Reading the Interface of a CheD Minibinder

The starting design is a helical minibinder of 81 residues that rests mainly through its third and fourth helices against a loop-rich surface of its target, the probable chemoreceptor glutamine deamidase CheD from Desulfovibrionaceae.

Target sequence: MQGLLERFPDHQTAFLNVAQGILVNKPTLAHTVLGSCVSVTFFAPRQGLSAIFHALLPRAADYRLHSPGDTPYKFVDMAIRTLVARMARRGVACSEIECKVFGGASALFAEEISVGRKNVETAFATLSDLGLRVAASNVGGMAGRKIVFSTSTGEIFVRMLNNGAAK

Starting design: GIEKEIEEHLDKVKDEKDPKEIIRKFKKFFKKLKKEIKKLKVTFDELEKFWDFFVKKLQKIPFDEVLKEELSTEFLTLYNN

The two are predicted to dock like this:
């Protein structure tokens, strides 16, 4: 992070915790730490808009506890649809958005089929359903990752963590 | 209440340094909590507020960030089933 702050001195910083999503129109270094959770970045440089979320569970429909009043960012599919809708209300078409997908490592709770894989699968399926281009990804595996999204360039800087999920 | 149980559990485990022991203690706590949620007929809106409370309190504990993410996810699955 220190070197990135020097490289991008005009950027504000924003940390994303679980179930958070942001839409920004100012230069931002958005950062988060991902185990089995998934982040998707949305970069729309022509309009100067970017978005990112940190979601925990794959499809809202597969979980009985979804409340209409909830923040939508607990679920990968809802998070994507919500941020795309927010960008659309700002005049951004899906064809103008560059997406990248991160996270989805094996969970620390030693499950045979981790929610991380399902989160990744849901992210790609939902983005495909909406016709969104995925320009890059860094997903899966057994290690967690720290990511930093520069909203001015669309670049994501990734650091793999030694203490990520293990089976 | 459930909020007090969350606070008491977090205070009890906050100094635990072995990730495997933290996970084991939370699995036991979540199993107990799931039974209480069912017995007390806690509404989904109340469960949402308990999850928000849990996440906020967990942020202040010096656990690894990946572990905190996993605990938050596991709590959220208590609504399922």

On the binder's fourth helix, Glu69 and Glu70 form hydrogen bonds to the target loop around Ser36, while Leu67 and Leu71 meet the target's Leu108 and Phe109. On its third helix, Trp51 lies against the target's Val18, Ala19, Leu56 and Lys74, and Glu48 sits near the target's Asp70 and Lys74.

All structures and outcomes here are a computational model's view of the interface, not laboratory measurements. Each variant is made from the incumbent, the best design so far, and compared with it. Edits always refer to binder positions.

1. What happens when E70M and N81E are made together? Prediction: The variant is far less likely to bind, by the model, and the starting design stays. Binder Glu70 hydrogen-bonds to the backbone and side chain of target Ser36, bonds that methionine cannot reproduce, whereas binder Asn81 only grazes target Arg64. That makes E70M the likelier cause, but the edits are not separated and the model finds no reliable placement for the variant.

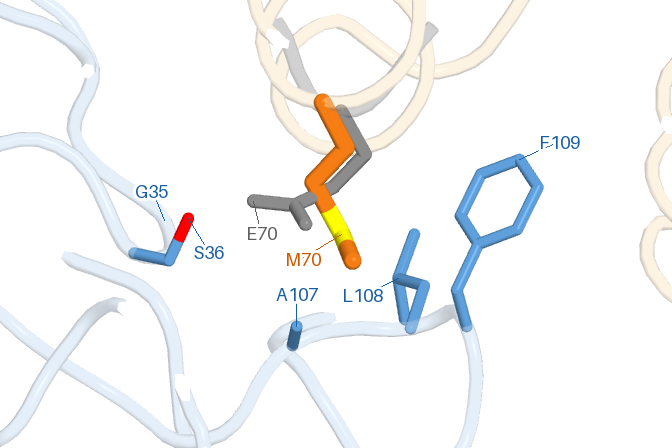
E70M is overlaid on the incumbent's pose near target Ser36, Leu108 and Phe109, with the old side chain gray, the new one orange and target residues blue. The close-ups each come from a single predicted structure, whose polar contacts are dashed; some don't hold up in repeat predictions, and the text doesn't count them.

2. How does L67D fare on the fourth helix? Prediction: It scores far below the incumbent. Binder Leu67 rests against target Leu108, a pairing of two nonpolar side chains, and with aspartate there the binder has no dependable pose. A short, charged group is probably a poor partner for this leucine, since it would shed water and gain little in return.

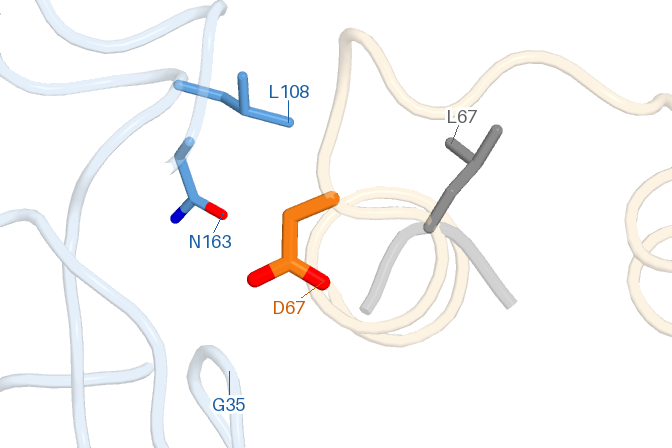
L67D is shown with target Gly35, Leu108 and Asn163.

3. What does S72D do a little farther along that helix? Prediction: Predicted affinity is much lower. The binder's small Ser72 sits against target Val18, and the model cannot place the aspartate variant with confidence. Extra bulk and a negative charge may both be hard to accommodate so close to a nonpolar side chain.

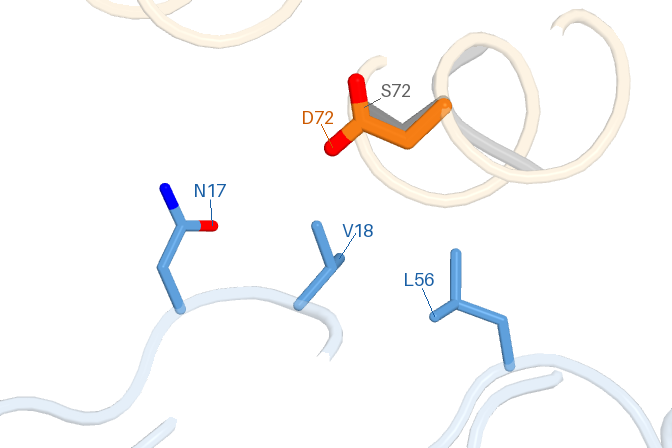
S72D is overlaid on the incumbent's pose beside target Asn17, Val18 and Leu56.

4. What comes of introducing two tyrosines, V55Y and L76Y? Prediction: The pair underperforms in silico. Binder Tyr55 still meets target Val18, and Tyr76 keeps the leucine's contacts with target Leu56, Leu57 and Lys74 while adding a hydrogen bond to that lysine. However, binder Trp51 loses target Ala19 and Lys74, and binder Glu69 loses target Val18. One or both rings may be nudging their neighbors out of place.

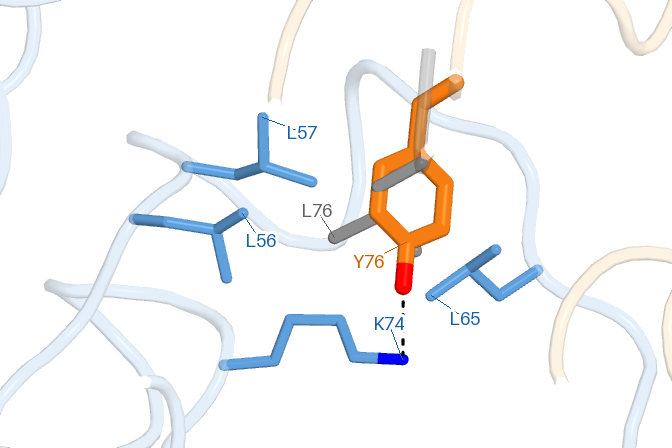
L76Y is shown among target Leu56, Leu57, Leu65 and Lys74.

5. And what of L76F on its own? Prediction: This variant is predicted to bind more weakly. The phenylalanine retains target Leu57 and Lys74 but gives up Leu56, and binder Thr77 loses its contact with target Leu57. Since both side chains are hydrophobic, the difference probably lies in shape, with branched leucine fitting this patch better than a flat ring.

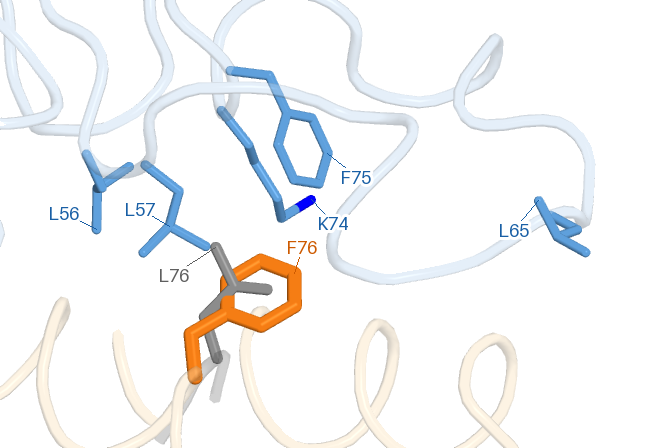
L76F is shown with target Leu56, Leu57, Lys74 and Phe75.

6. How does the design respond to E48D with D64P? Prediction: It scores below the incumbent. Binder Asp48 keeps the salt bridge to target Lys74 and no longer sits close to the negative charge of target Asp70. Binder position 64, in a loop, has no lasting target contact before or after. Although some contacts appear elsewhere, binder Val55 loses target Val18, and binder Glu69 loses its bond to the backbone of target Ser36. Proline might reshape the loop, but either edit could be responsible.

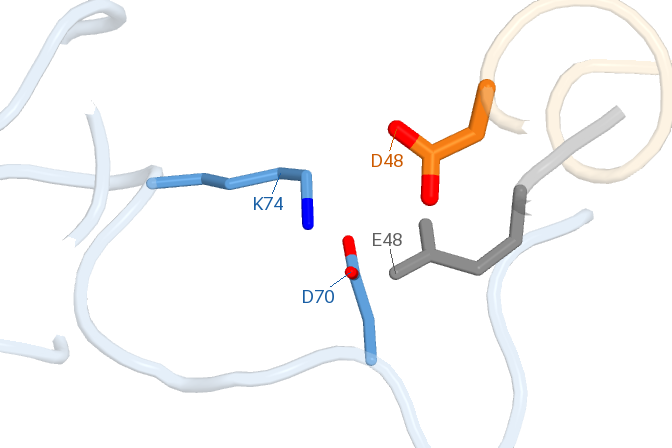
E48D is shown beside target Asp70 and Lys74.

7. What follows from shrinking two side chains with F44A and N80S? Prediction: Predicted affinity is about the same, so the incumbent stays. Binder Phe44 lies against target Leu65, while Ala44 just brushes target Arg64. Binder Ser80 drops the asparagine's contact with target Tyr63, but neighboring Asn81 takes it up and bonds to the backbone of target Asp62 and Arg64. These shifts may cancel, although a neutral pair need not mean two neutral edits.

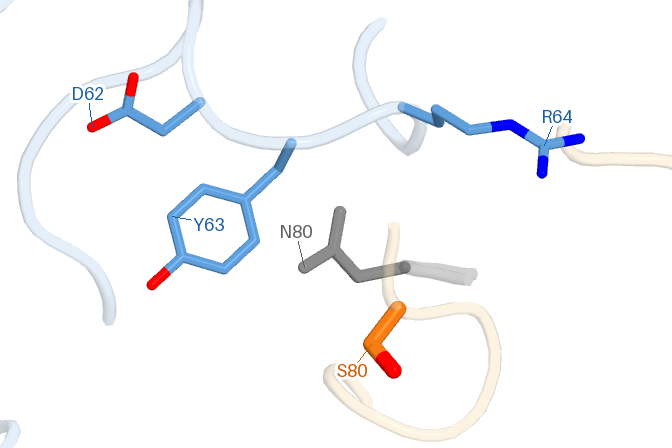
N80S is shown with target Asp62, Tyr63 and Arg64.

8. Where does V55A leave the design? Prediction: It is less likely to bind, by the model. Binder Val55 touches target Val18, whereas alanine makes no steady contact with the target. Other contacts rearrange too, with binder Glu69 no longer packing against target His54. The valine's two methyl groups seem to supply useful nonpolar cover for target Val18.

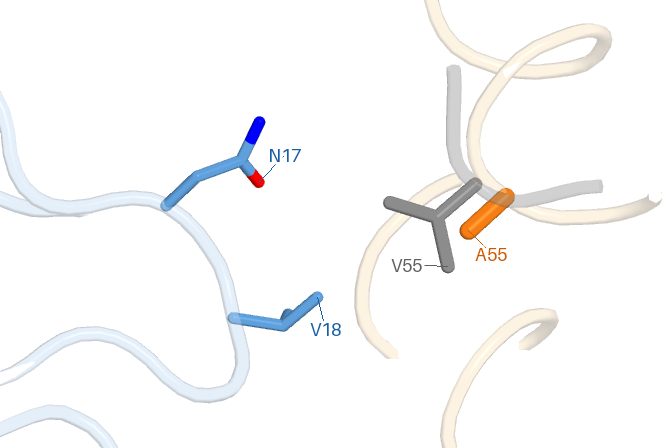
V55A is shown next to target Asn17 and Val18.

9. What is the effect of E70T? Prediction: The variant underperforms in silico, leaving the starting design in place. Binder Glu70 bonds to target Ser36 and lies along target Ala107, Leu108 and Phe109, but threonine keeps only Leu108. Binder Trp51, Val55 and Leu76 also lose contacts, while others form. The short, branched side chain apparently replaces too little of what glutamate provides in this setting.

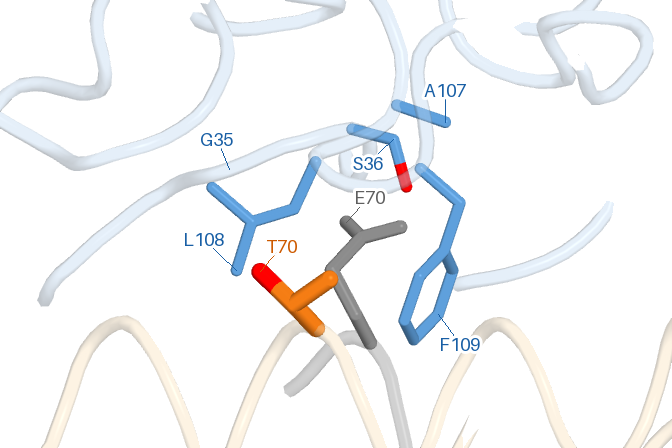
E70T is shown with target Ser36, Ala107, Leu108 and Phe109.

10. What happens when E48N exchanges an acid for an amide? Prediction: The variant is predicted to bind much more tightly and becomes the incumbent. Binder Glu48 has a salt bridge to target Lys74, but it also holds a negative charge near target Asp70. Neutral Asn48 instead hydrogen-bonds to both, as well as to target Ser67 and the backbone of target Leu65. An amide can both donate and accept hydrogen bonds, which likely suits this patch of mixed charge better than either acid does.

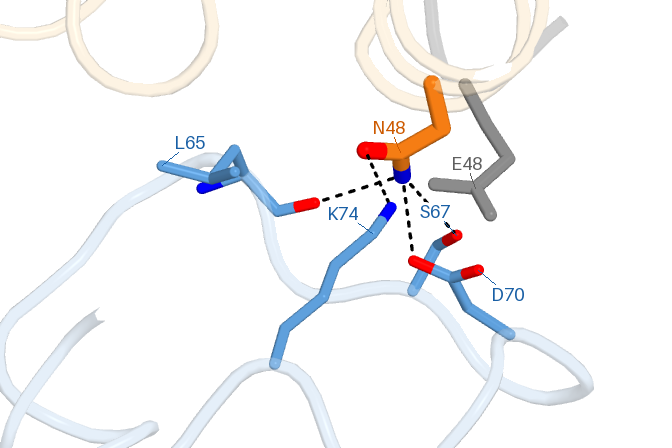
E48N is shown among target Leu65, Ser67, Asp70 and Lys74.

11. With Asn48 carried forward in the binder, how does D64S fare? Prediction: It scores far below the incumbent. Binder Asp64 has no steady partner on the target, and serine only skims target Ala166, so the local contacts do not explain the drop. Farther away, binder Asp45 loses its bond to target Ser67, and binder Asn48 its bond to the backbone of target Leu65. The aspartate may help the loop hold the helices in position.

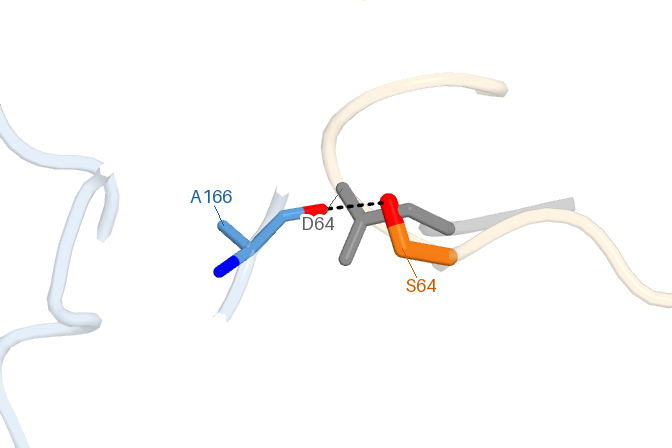
D64S is shown with target Ala166.

12. What do E69H and L71E do together? Prediction: The variant is far less likely to bind, by the model, which offers no trustworthy pose. Binder Glu69 hydrogen-bonds to target His54 and the backbone around target Gly35, and binder Leu71 lies against target Phe109. Histidine may fit poorly in a site that holds a carboxylate, and glutamate brings charge to a nonpolar contact. Either could account for the result.

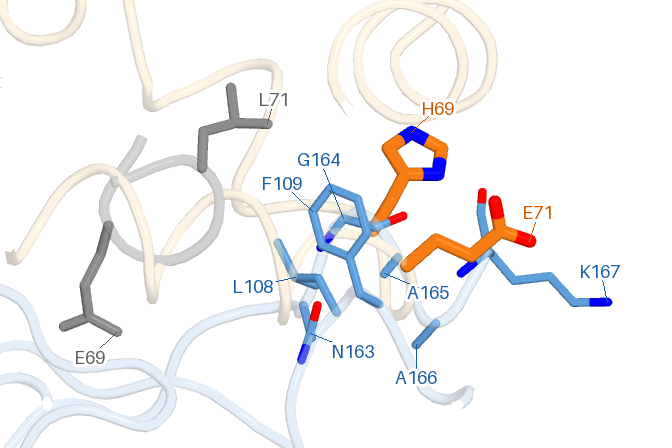
E69H and L71E are overlaid on the incumbent's pose, with target Leu108, Phe109 and Asn163 through Lys167.

13. How does F44A behave when made alone? Prediction: It outperforms the incumbent in silico and is carried forward with E48N. In the incumbent, binder Phe44 leans on target Arg64, whereas Ala44 meets target Leu65. Binder Tyr79 now reaches both target residues, and binder Asn80 bonds to the backbone of target Arg64. Removing the ring plausibly lets the binder's tail approach. The neutral result in variant 7 could reflect either the presence of N80S or the absence of E48N.

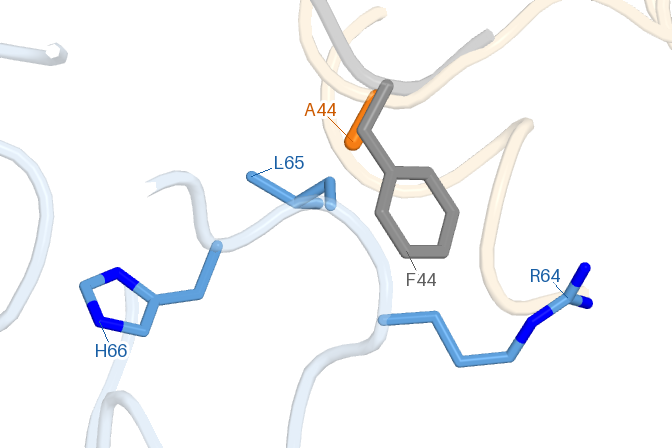
F44A is shown beside target Arg64, Leu65 and His66.

14. What results from pairing V55Y with E65I? Prediction: Predicted affinity is much lower. Binder Tyr55 keeps target Val18, while binder position 65 shifts from target Val33 to Gly35. Binder Asn48 stops packing against target Asp70, and binder Trp51 loses target Ala19 and Lys74, just as in variant 4. That repetition suggests the tyrosine disturbs the tryptophan, though V55Y is never tested alone.

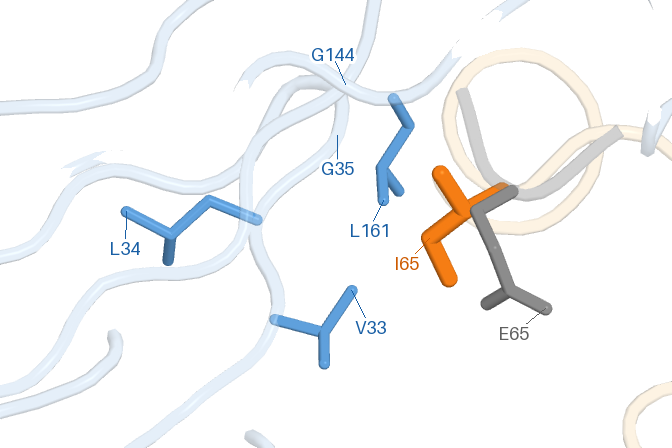
E65I is shown near target Val33, Leu34 and Gly35, with the earlier binder overlaid on the new pose.

15. What difference does a shorter acid make in E69D? Prediction: The variant scores about level with the incumbent and is not kept. Binder Asp69 preserves hydrogen bonds to target His54 and the Gly35 backbone, but loses the bond to the target's Ser36 backbone and some packing. Meanwhile, binder Val66 gains target Gly144 and Leu161. Having a carboxylate here may matter more than its exact reach.

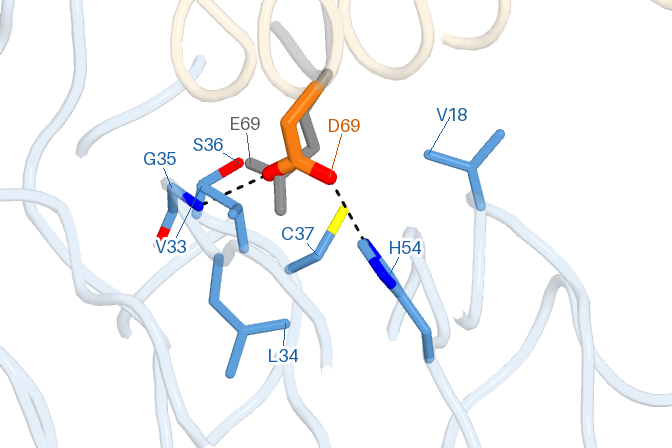
E69D is shown with target Leu34, Gly35, Ser36, Cys37 and His54.

16. How does the design take E65K with T73Y? Prediction: It is predicted to bind far more weakly, and no convincing bound arrangement emerges. In the incumbent, binder Glu65 touches target Val33 and binder Thr73 touches target Leu56. The charge reversal may be unfavorable, or the tyrosine may be too large for the space, and this pair cannot distinguish the two.

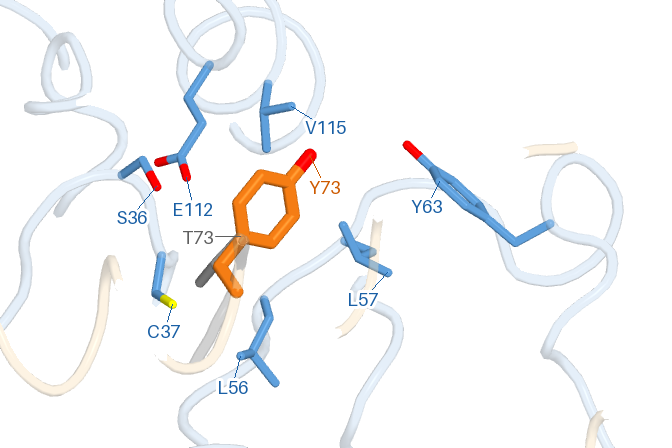
T73Y is overlaid on the incumbent's pose near target Ser36, Cys37, Leu56 and Leu57.

17. What happens when E70S accompanies T77L? Prediction: The variant scores above the incumbent and replaces it. Binder Ser70 gives up the glutamate's bonds to target Ser36 but keeps target Leu108 and Phe109, the second of which threonine loses in variant 9. Binder Thr77 hardly reaches target Leu57, whereas Leu77 settles against both Leu57 and Glu111 of the target. The added packing may outweigh the lost bonds and a new approach of binder Asp52 to like-charged target Asp70, but neither edit can be credited alone.

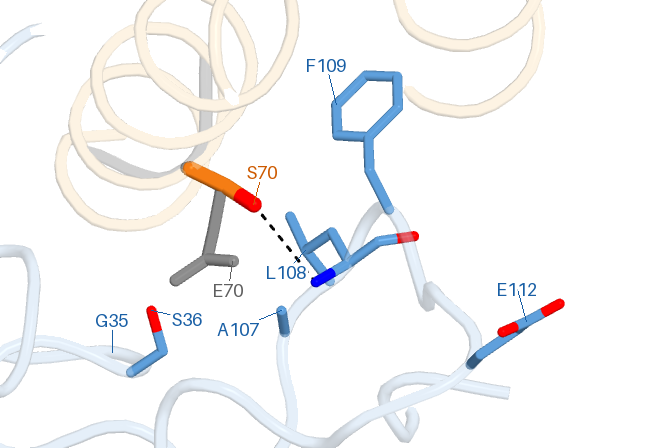
E70S is shown with target Ser36, Ala107, Leu108 and Phe109.

The best design overall carries F44A, E48N, E70S and T77L. It scores far above the starting design, and its interface is predicted with confidence.

Final design: GIEKEIEEHLDKVKDEKDPKEIIRKFKKFFKKLKKEIKKLKVTADELNKFWDFFVKKLQKIPFDEVLKESLSTEFLLLYNN

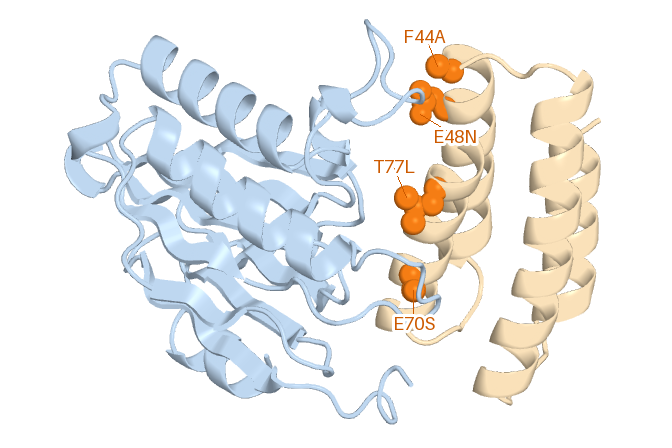
The final complex is shown with the target pale blue, the binder pale orange and the side chains that differ from the start as orange spheres.

Against this target, the predictions favor well-fitted nonpolar contacts around two polar anchors. One anchor is an acid at binder position 69, either glutamate or aspartate, facing target His54 and the backbone near Gly35. The other is a neutral amide at binder position 48, bridging target Asp70 and Lys74. Around them, the favored binder has Trp51, Val55 and a small Ser72 against target Val18, leucines at 67 and 71 against target Leu108 and Phe109, and Leu76 against target Leu56 and Leu57. Alanine is preferred at binder position 44 alongside Asn48, and serine at 70 with leucine at 77 is supported as a pair.

The predictions argue against aspartate at binder positions 67 and 72, an aromatic ring at 76, alanine at 55 and threonine at 70. Tyrosine at 55 or 73 and replacements for binder Glu65 are suspect, though only from paired edits. They also favor leaving the binder's loop residue Asp64 alone, even though it makes no steady contact with the target.